# Mutating a minibinder against an HPt domain

The target was an HPt domain-containing protein from Eubacteriales: MTLQELYYEIGGDYEQAMRVLRMEKLVDKHIRKMRTNLVVEELIDAGDRIEPSKIFETAHAMKGVCANLGLVGLAGMASELAEEFRPGNRRRLSDEEVKTRIAKIDEAYKRTSDRIRRYEEG

The starting binder had 76 residues: SVFERALDFFVDMLEDLLEYFIKNRDPSLKRLVTSILRRVADYRAGATGGDPEESERRMSEYVDEAREELRREGSQ

Predicted structure:
């Protein structure tokens, strides 16, 4: 599996990743680090207890990391959640809706992490 | 903290980019990456001063802008 094929399978923007990292070798190096990214795990944990400031911090961090790697789907989902909990913004989602959104992020991240693992192995 | 972990990841990226820019003699992007790394170093050394939460908030805003600028410069 090529790096471009990995990006296609995970719904990522390979050209955006290349614009930031300039080299396929660097995109390869940094996408591999996303397989076990602790920021995503902390977001899931913050969602279980609905800790608003923690949700903002983790979603905001996740948005930034994912955007620079061209993981545009994950970045978008994280961005929406970050804006919901940004200090000063009015909350619009119920606890149940927030948990549903975090579950979708969790599912998408786990699929992405599994594809990266296969890419590393193959 | 979560912000510090995200910052570590970003710094790792920037250090690799700096090596690439030096090797390929791209002075404008080298200057950009160097300025970002200096700002992060100042923040971590406590040289930005003030309330720790406000300092982190300002740094977080700066990082947002820096990430966006890197994406724009890469499209040149």
């Amino acid at each position: 599996m090529t790096l471009q094929e990995l990006y296609y399978e995970i719904g990522g923007d390979y050209e955006q990743a290349m614009r930031v990292l300039r080299m396929e070798k660097l995109v390869d190096k940094h996408i591999r680090k996303m397989r076990t990214n602790l920021v995503v795990e902390e977001l899931i944990d913050a969602g279980d207890r609905i800790e608003p400031s923690k949700i903002f911090e983790t979603a905001h961090a996740m948005k930034g990391v994912c955007a620079n790697l061209g993981l545009v789907g994950l970045a978008g989902m994280a961005s929406e959640l970050a804006e919901e909990f940004r200090p000063g913004n009015r909350r619009r989602l119920s606890d149940e809706e927030v948990k549903t959104r975090i579950a979708k992020i969790d599912e998408a991240y786990k699929r992405t992490s599994d594809r990266i693992r296969r890419y590393e192995e193959g | 903290s979560v912000f510090e972990r995200a910052l570590d990841f970003f710094v790792d990226m920037l250090e690799d980019l700096l090596e690439y820019f030096i090797k390929n003699r791209d002075p404008s992007l080298k200057r950009l990456v160097t300025s970002i790394l200096r700002r992060v170093a100042d923040y971590r050394a406590g040289a930005t001063g003030g309330d720790p939460e406000e300092s982190e908030r300002r740094m977080s805003e700066y990082v947002d802008e820096a990430r966006e600028e890197l994406r724009r410069e890469g499209s040149q």

The site was mostly helical, mixing the target's hydrophobic Val20, Leu21, Val39 and Ala61 with polar residues such as Lys29, Lys33, Glu57 and His60. A target loop supplied Arg22 and Met23. The binder met this surface mainly with its first and third helices. All structures and outcomes here were computed, not measured.

## Round 1: asparagine in place of Arg71

Following this mutation, the target was predicted to be bound about as well as by the starting design, which remained the running best. In the binder's third helix, Arg71 had rested against the target's Gln16 and Val20. Asparagine only grazed the surface, suggesting those contacts mattered little here.

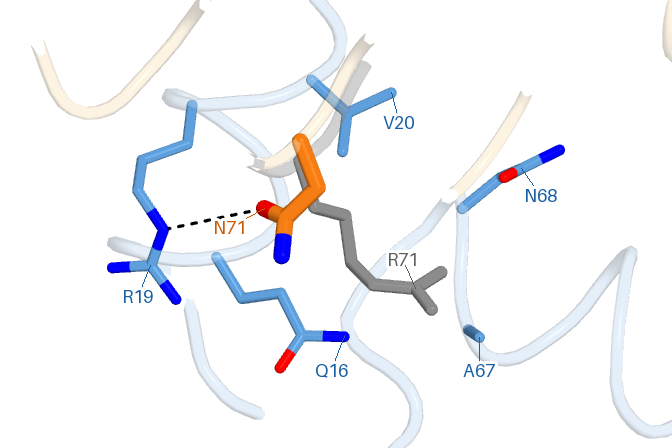
Asparagine (orange) in place of Arg71 (gray), with target residues in blue, including Gln16, Arg19 and Val20. The close-ups each come from a single predicted structure, whose polar contacts are dashed; the text counts only contacts that most of the models share.

## Round 2: glutamate in place of Tyr20

Against the running best, predicted binding was far weaker. Tyr20, in the binder's first helix, had lain against the target's Arg22 and Met23. The variant could not be placed confidently; a charge complementary to arginine was apparently no substitute for the ring.

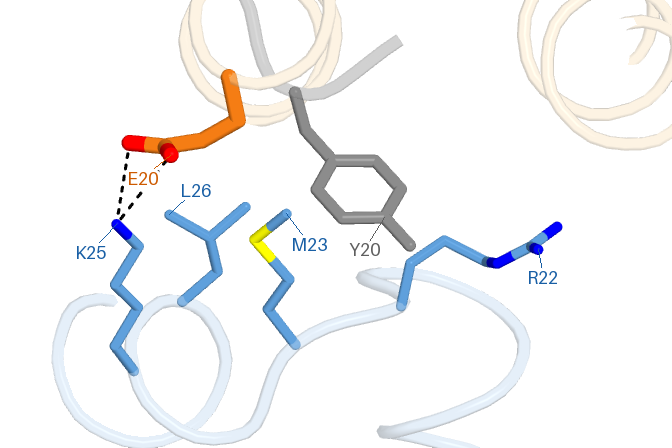
Glutamate in place of Tyr20, with the target's Arg22 and Met23.

## Round 3: arginine in place of Phe10

With arginine here, modelled binding appeared greatly diminished, and no reliable pose emerged. The binder's Phe10 had only brushed the target's Asn68, so contacts did not explain the loss. Perhaps this first-helix ring supported the binder's own fold.

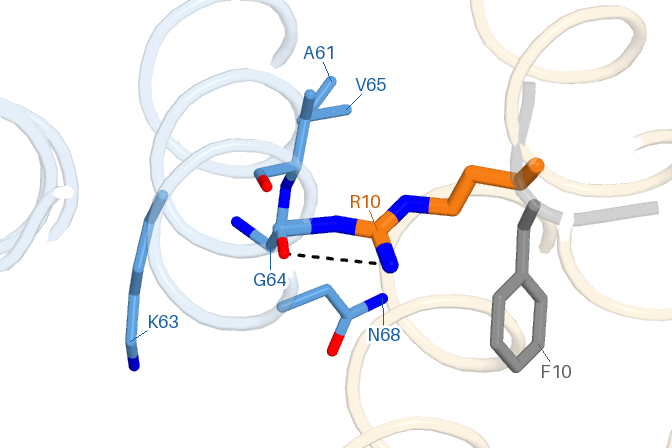
Arginine in place of Phe10, with the target's Gly64, Val65 and Asn68.

## Round 4: glutamine in place of Tyr20

Following this mutation, the target was expected to be bound far worse than by the running best. The pose was again uncertain. Since neutral glutamine fared like glutamate, the likelier problem was losing aromatic packing against the target's loop.

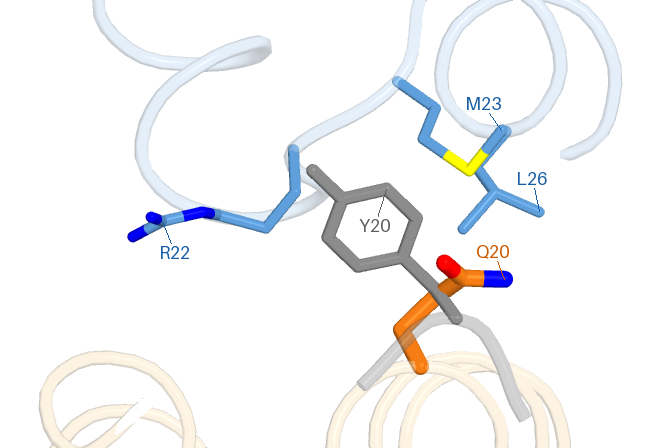
Glutamine in place of Tyr20, with the target's Arg22, Met23 and Leu26.

## Round 5: glutamate in place of Arg5

Compared with the running best, predicted binding was roughly equivalent, and Arg5 stayed. Both side chains reached from the first helix to the target's Leu38, but a salt bridge with its Glu42 became a meeting of like charges. That bridge seemed dispensable.

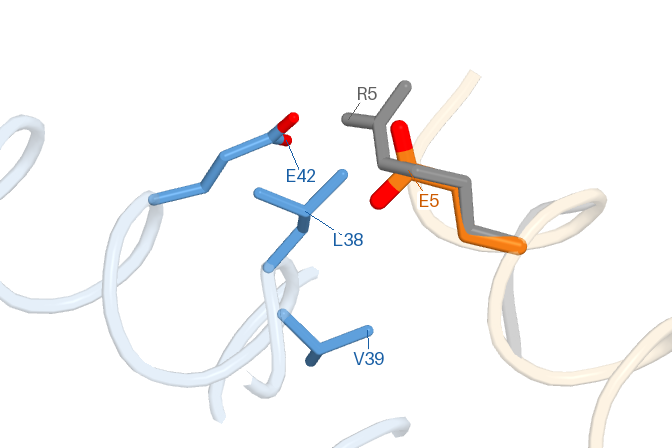
Glutamate in place of Arg5, with the target's Leu38 and Glu42.

## Round 6: isoleucine in place of Met13

With isoleucine present, computed binding appeared enhanced, making this the running best. From the first helix, methionine had touched the target's Val20, Leu21, His30 and Asn68; isoleucine kept only Leu21 and His30. Contacts alone did not explain the gain, though a stiffer hydrophobic side chain may cost less to immobilize.

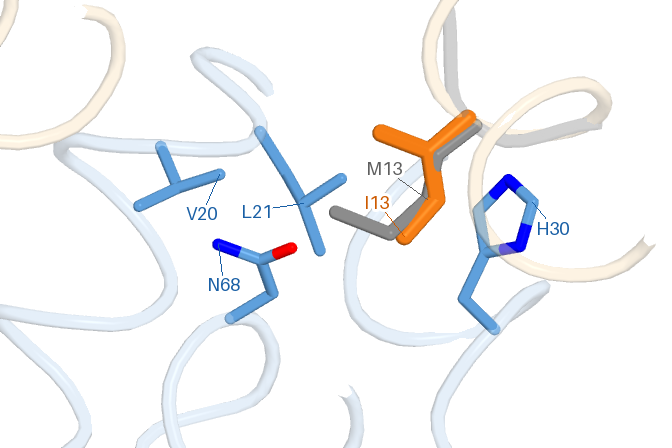
Isoleucine in place of Met13, with the target's Leu21 and His30.

## Round 7: tyrosine in place of Leu17

After this mutation, the target was predicted to be bound much worse than by the running best. The binder's first-helix Leu17 had made hydrophobic contact with the target's Leu21. The variant had no dependable pose, perhaps because the larger, polar-tipped ring did not fit.

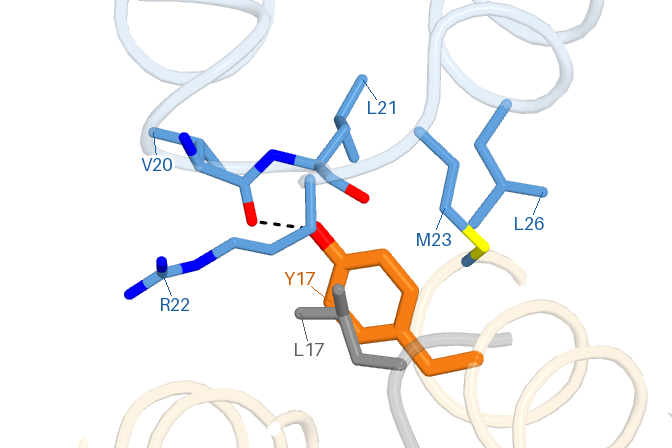
Tyrosine in place of Leu17, with the target's Val20, Leu21 and Arg22.

## Round 8: glycine in place of Val2

Versus the running best, expected binding was far weaker. Val2 had nestled against the target's Val39, Glu42 and Thr58, and without it the binder's placement was uncertain. Glycine offers no side chain for packing and may also have loosened the start of the first helix.

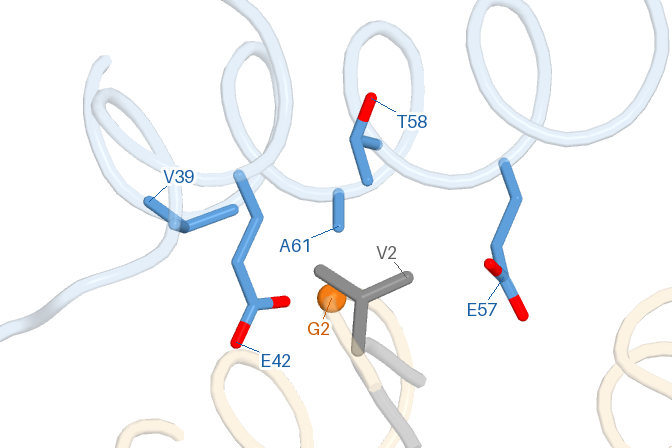
Glycine in place of Val2, with the target's Val39, Glu42 and Thr58.

## Round 9: lysine in place of Arg5, tyrosine in place of Leu29

With both mutations, modelled binding appeared sharply diminished. Lysine kept the salt bridge to the target's Glu42 and touched its Leu38. In the second helix, Leu29 had grazed the target's Arg22, whereas tyrosine made no lasting contact. The binder's Phe21 also left Arg22, and its Arg67 lost a hydrogen bond to the target's Gly64. Neither mutation could be blamed alone.

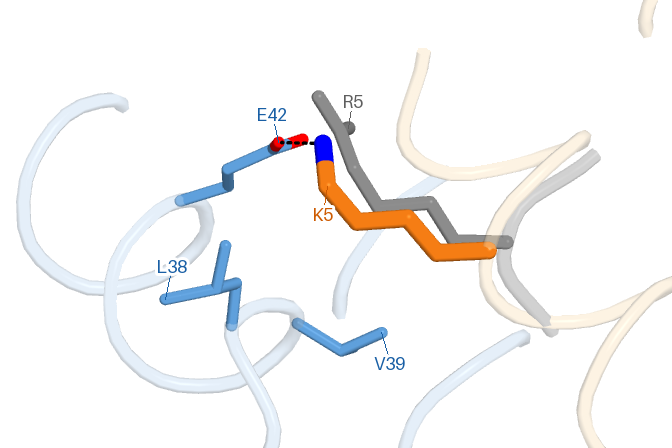
Lysine in place of Arg5, with the target's Leu38 and Glu42.

## Round 10: leucine in place of Asp64

Following this mutation, the target was predicted to be bound far worse than by the running best. Asp64, in the third helix, had touched and hydrogen-bonded to the target's His60. Leucine cannot make that bond, which may explain why no convincing pose emerged.

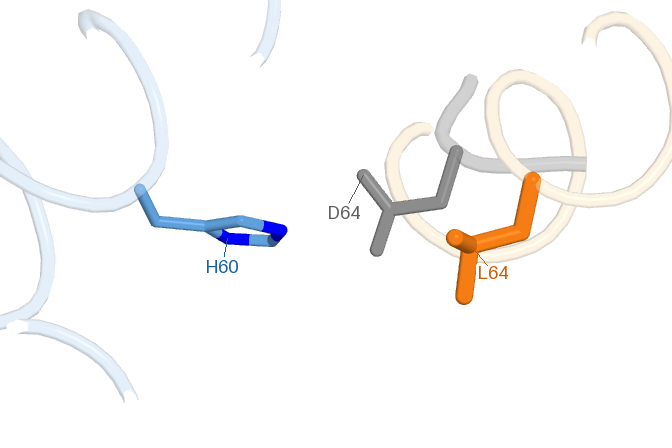
Leucine in place of Asp64, overlaid on the earlier design's pose, with the target's His60.

## Round 11: phenylalanine in place of Ala6

Against the running best, computed binding was much weaker. The first helix's Ala6 had sat on the target's Ala61, and phenylalanine also reached its Gly64 and Val65. However, the binder's Phe9 lost the target's Lys33, and the binder's Arg67 lost Gly64, suggesting the ring displaced its neighbours.

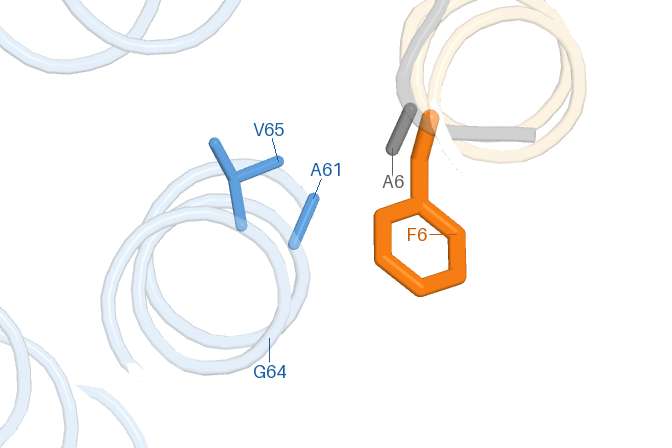
Phenylalanine in place of Ala6, with the target's Ala61, Gly64 and Val65.

## Round 12: leucine in place of Ala6

With leucine here, predicted binding also appeared greatly diminished. Contact with the target's Ala61 survived, but the binder's Phe9 traded the target's Lys33 for Asn68. The binder's Arg67 lost its bond to the target's backbone, and its Arg71 left the target's Val20. Even moderate bulk seemed disruptive.

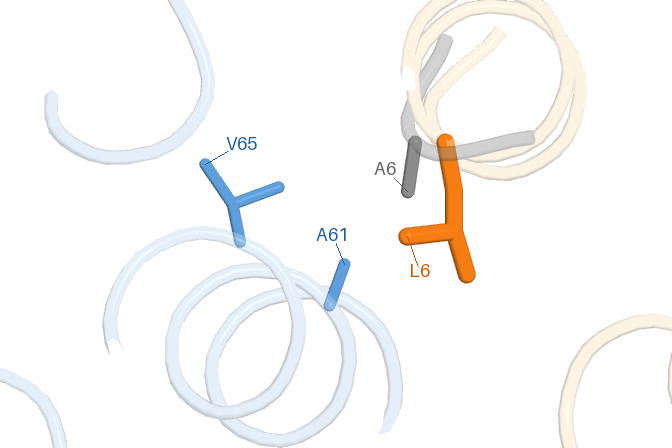
Leucine in place of Ala6, with the target's Ala61 and Val65.

## Round 13: arginine in place of Ala6, alanine in place of Phe9

Following these mutations, the target was expected to be bound far worse than by the running best, with no trustworthy pose. Ala6 had faced the target's Ala61, and Phe9 its Lys33, Met34, Val65 and Leu69. Crowding, lost hydrophobic packing or both could have been responsible.

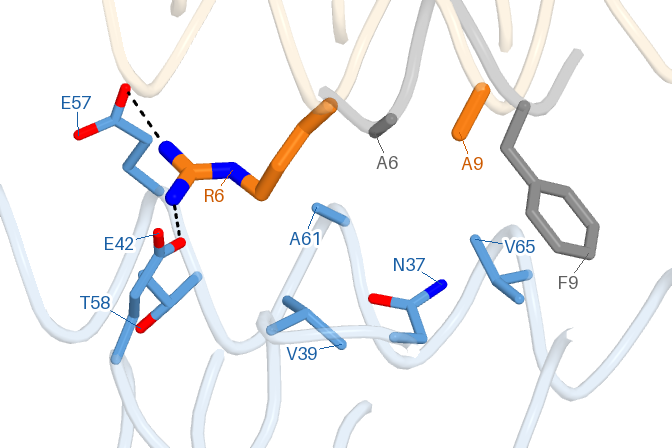
Arginine in place of Ala6 and alanine in place of Phe9, with the target's Ala61 and Val65.

## Round 14: glycine in place of Arg67

Compared with the running best, predicted binding was stronger, and glycine was carried forward. From the third helix, arginine had touched and hydrogen-bonded to the target's Asn68 and Gly64 backbone; glycine scarcely reached Asn68. Yet the binder's Leu29 and Leu70 now met the target's Arg22 and Val20, respectively, and its Arg71 gained a backbone hydrogen bond with the target's Arg19. Removing a long side chain may have let the binder settle differently.

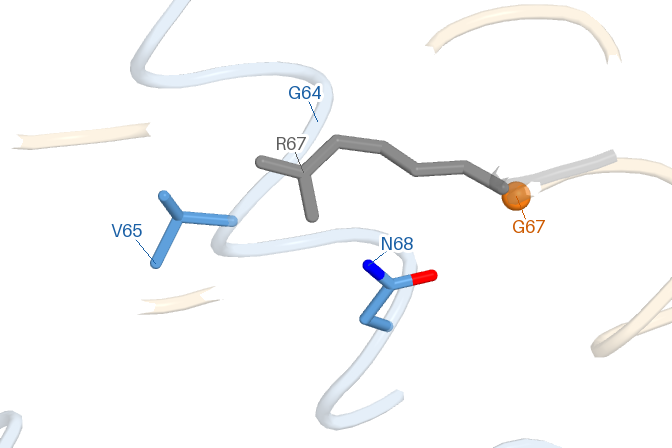
Glycine in place of Arg67, with the target's Gly64 and Asn68.

## Round 15: alanine in place of Phe21, arginine in place of Glu56

With this pair, modelled binding appeared enhanced, giving a new running best. Alanine gave up the first-helix ring's contact with the target's Arg22. In the third helix, where glutamate had lacked a steady partner, arginine formed a salt bridge with the target's Glu57. The binder's Val2 also picked up the target's Val39. Charge pairing plausibly helped, but neither mutation was tested alone.

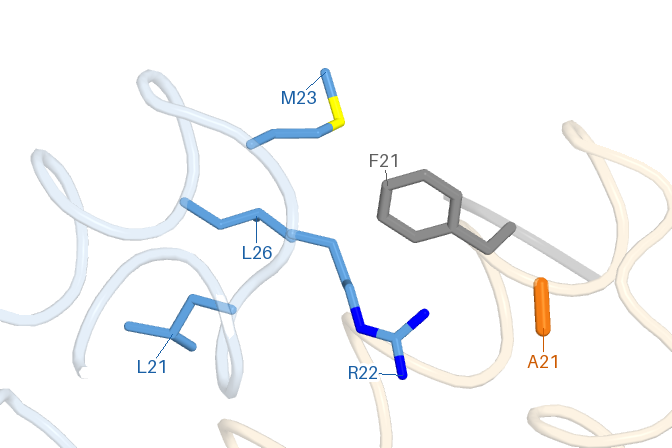
Alanine in place of Phe21, with the target's Leu21, Arg22 and Met23.

## Round 16: phenylalanine in place of Asp16, lysine in place of Leu29

After these mutations, the target was predicted to be bound much worse than by the running best. In the first helix, phenylalanine still touched the target's Leu26 and Lys29 but lost aspartate's salt bridge to Lys29 and hydrogen bond to His30. Lysine replaced leucine's packing with a like charge beside the target's Arg22, which lost its bridge to the binder's Asp26. Either mutation could have hurt.

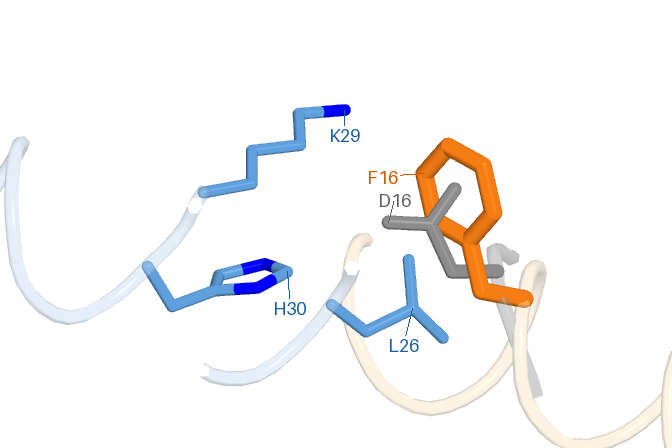
Phenylalanine in place of Asp16, with the target's Leu26, Lys29 and His30.

## Round 17: leucine in place of Ile13

Versus the running best, expected binding was about equivalent, so isoleucine stayed. Leucine kept the target's Leu21 and exchanged its His30 for Val20, suggesting that either branched hydrophobic side chain suited this patch.

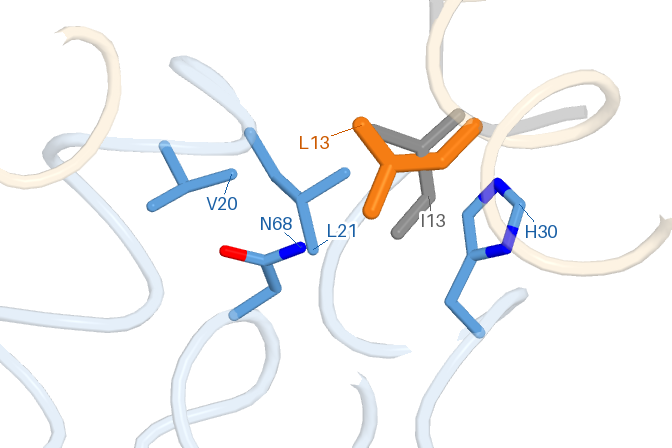
Leucine in place of Ile13, with the target's Val20, Leu21 and His30.

## The resulting design

The overall best came from round 15: SVFERALDFFVDILEDLLEYAIKNRDPSLKRLVTSILRRVADYRAGATGGDPEESRRRMSEYVDEAGEELRREGSQ

It carried isoleucine in place of Met13, alanine in place of Phe21, arginine in place of Glu56 and glycine in place of Arg67. Its interface was confidently modelled, and its predicted binding was far better than the starting design's.

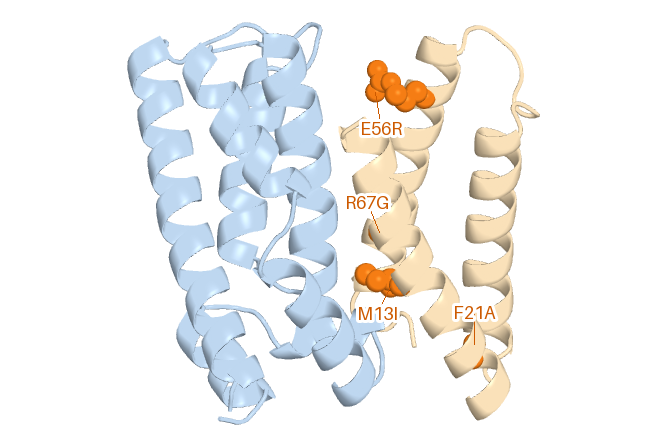
The final complex, with the target pale blue, the binder pale orange and side chains differing from the start as orange spheres.

## What this target wants

Along the binder's first helix, the predictions favored valine at position 2 against the target's Val39 and Thr58, and a small alanine at 6 against its Ala61. They preferred branched hydrophobic residues at 13 and 17 on the target's Leu21, and tyrosine at 20 against its Arg22 and Met23. The binder's Phe9, Asp16 and Leu29 looked worth keeping, though each was changed only alongside another residue.

In the third helix, the predictions favored aspartate at 64 to bond with the target's His60, glycine over arginine at 67, and possibly arginine at 56 opposite the target's Glu57. Binder positions 5 and 71 each tolerated a substitution. The mutations to avoid, by these predictions, were those adding bulk at 6 or 17, removing the rings at 10 or 20, stripping the side chain at 2, or making 64 hydrophobic.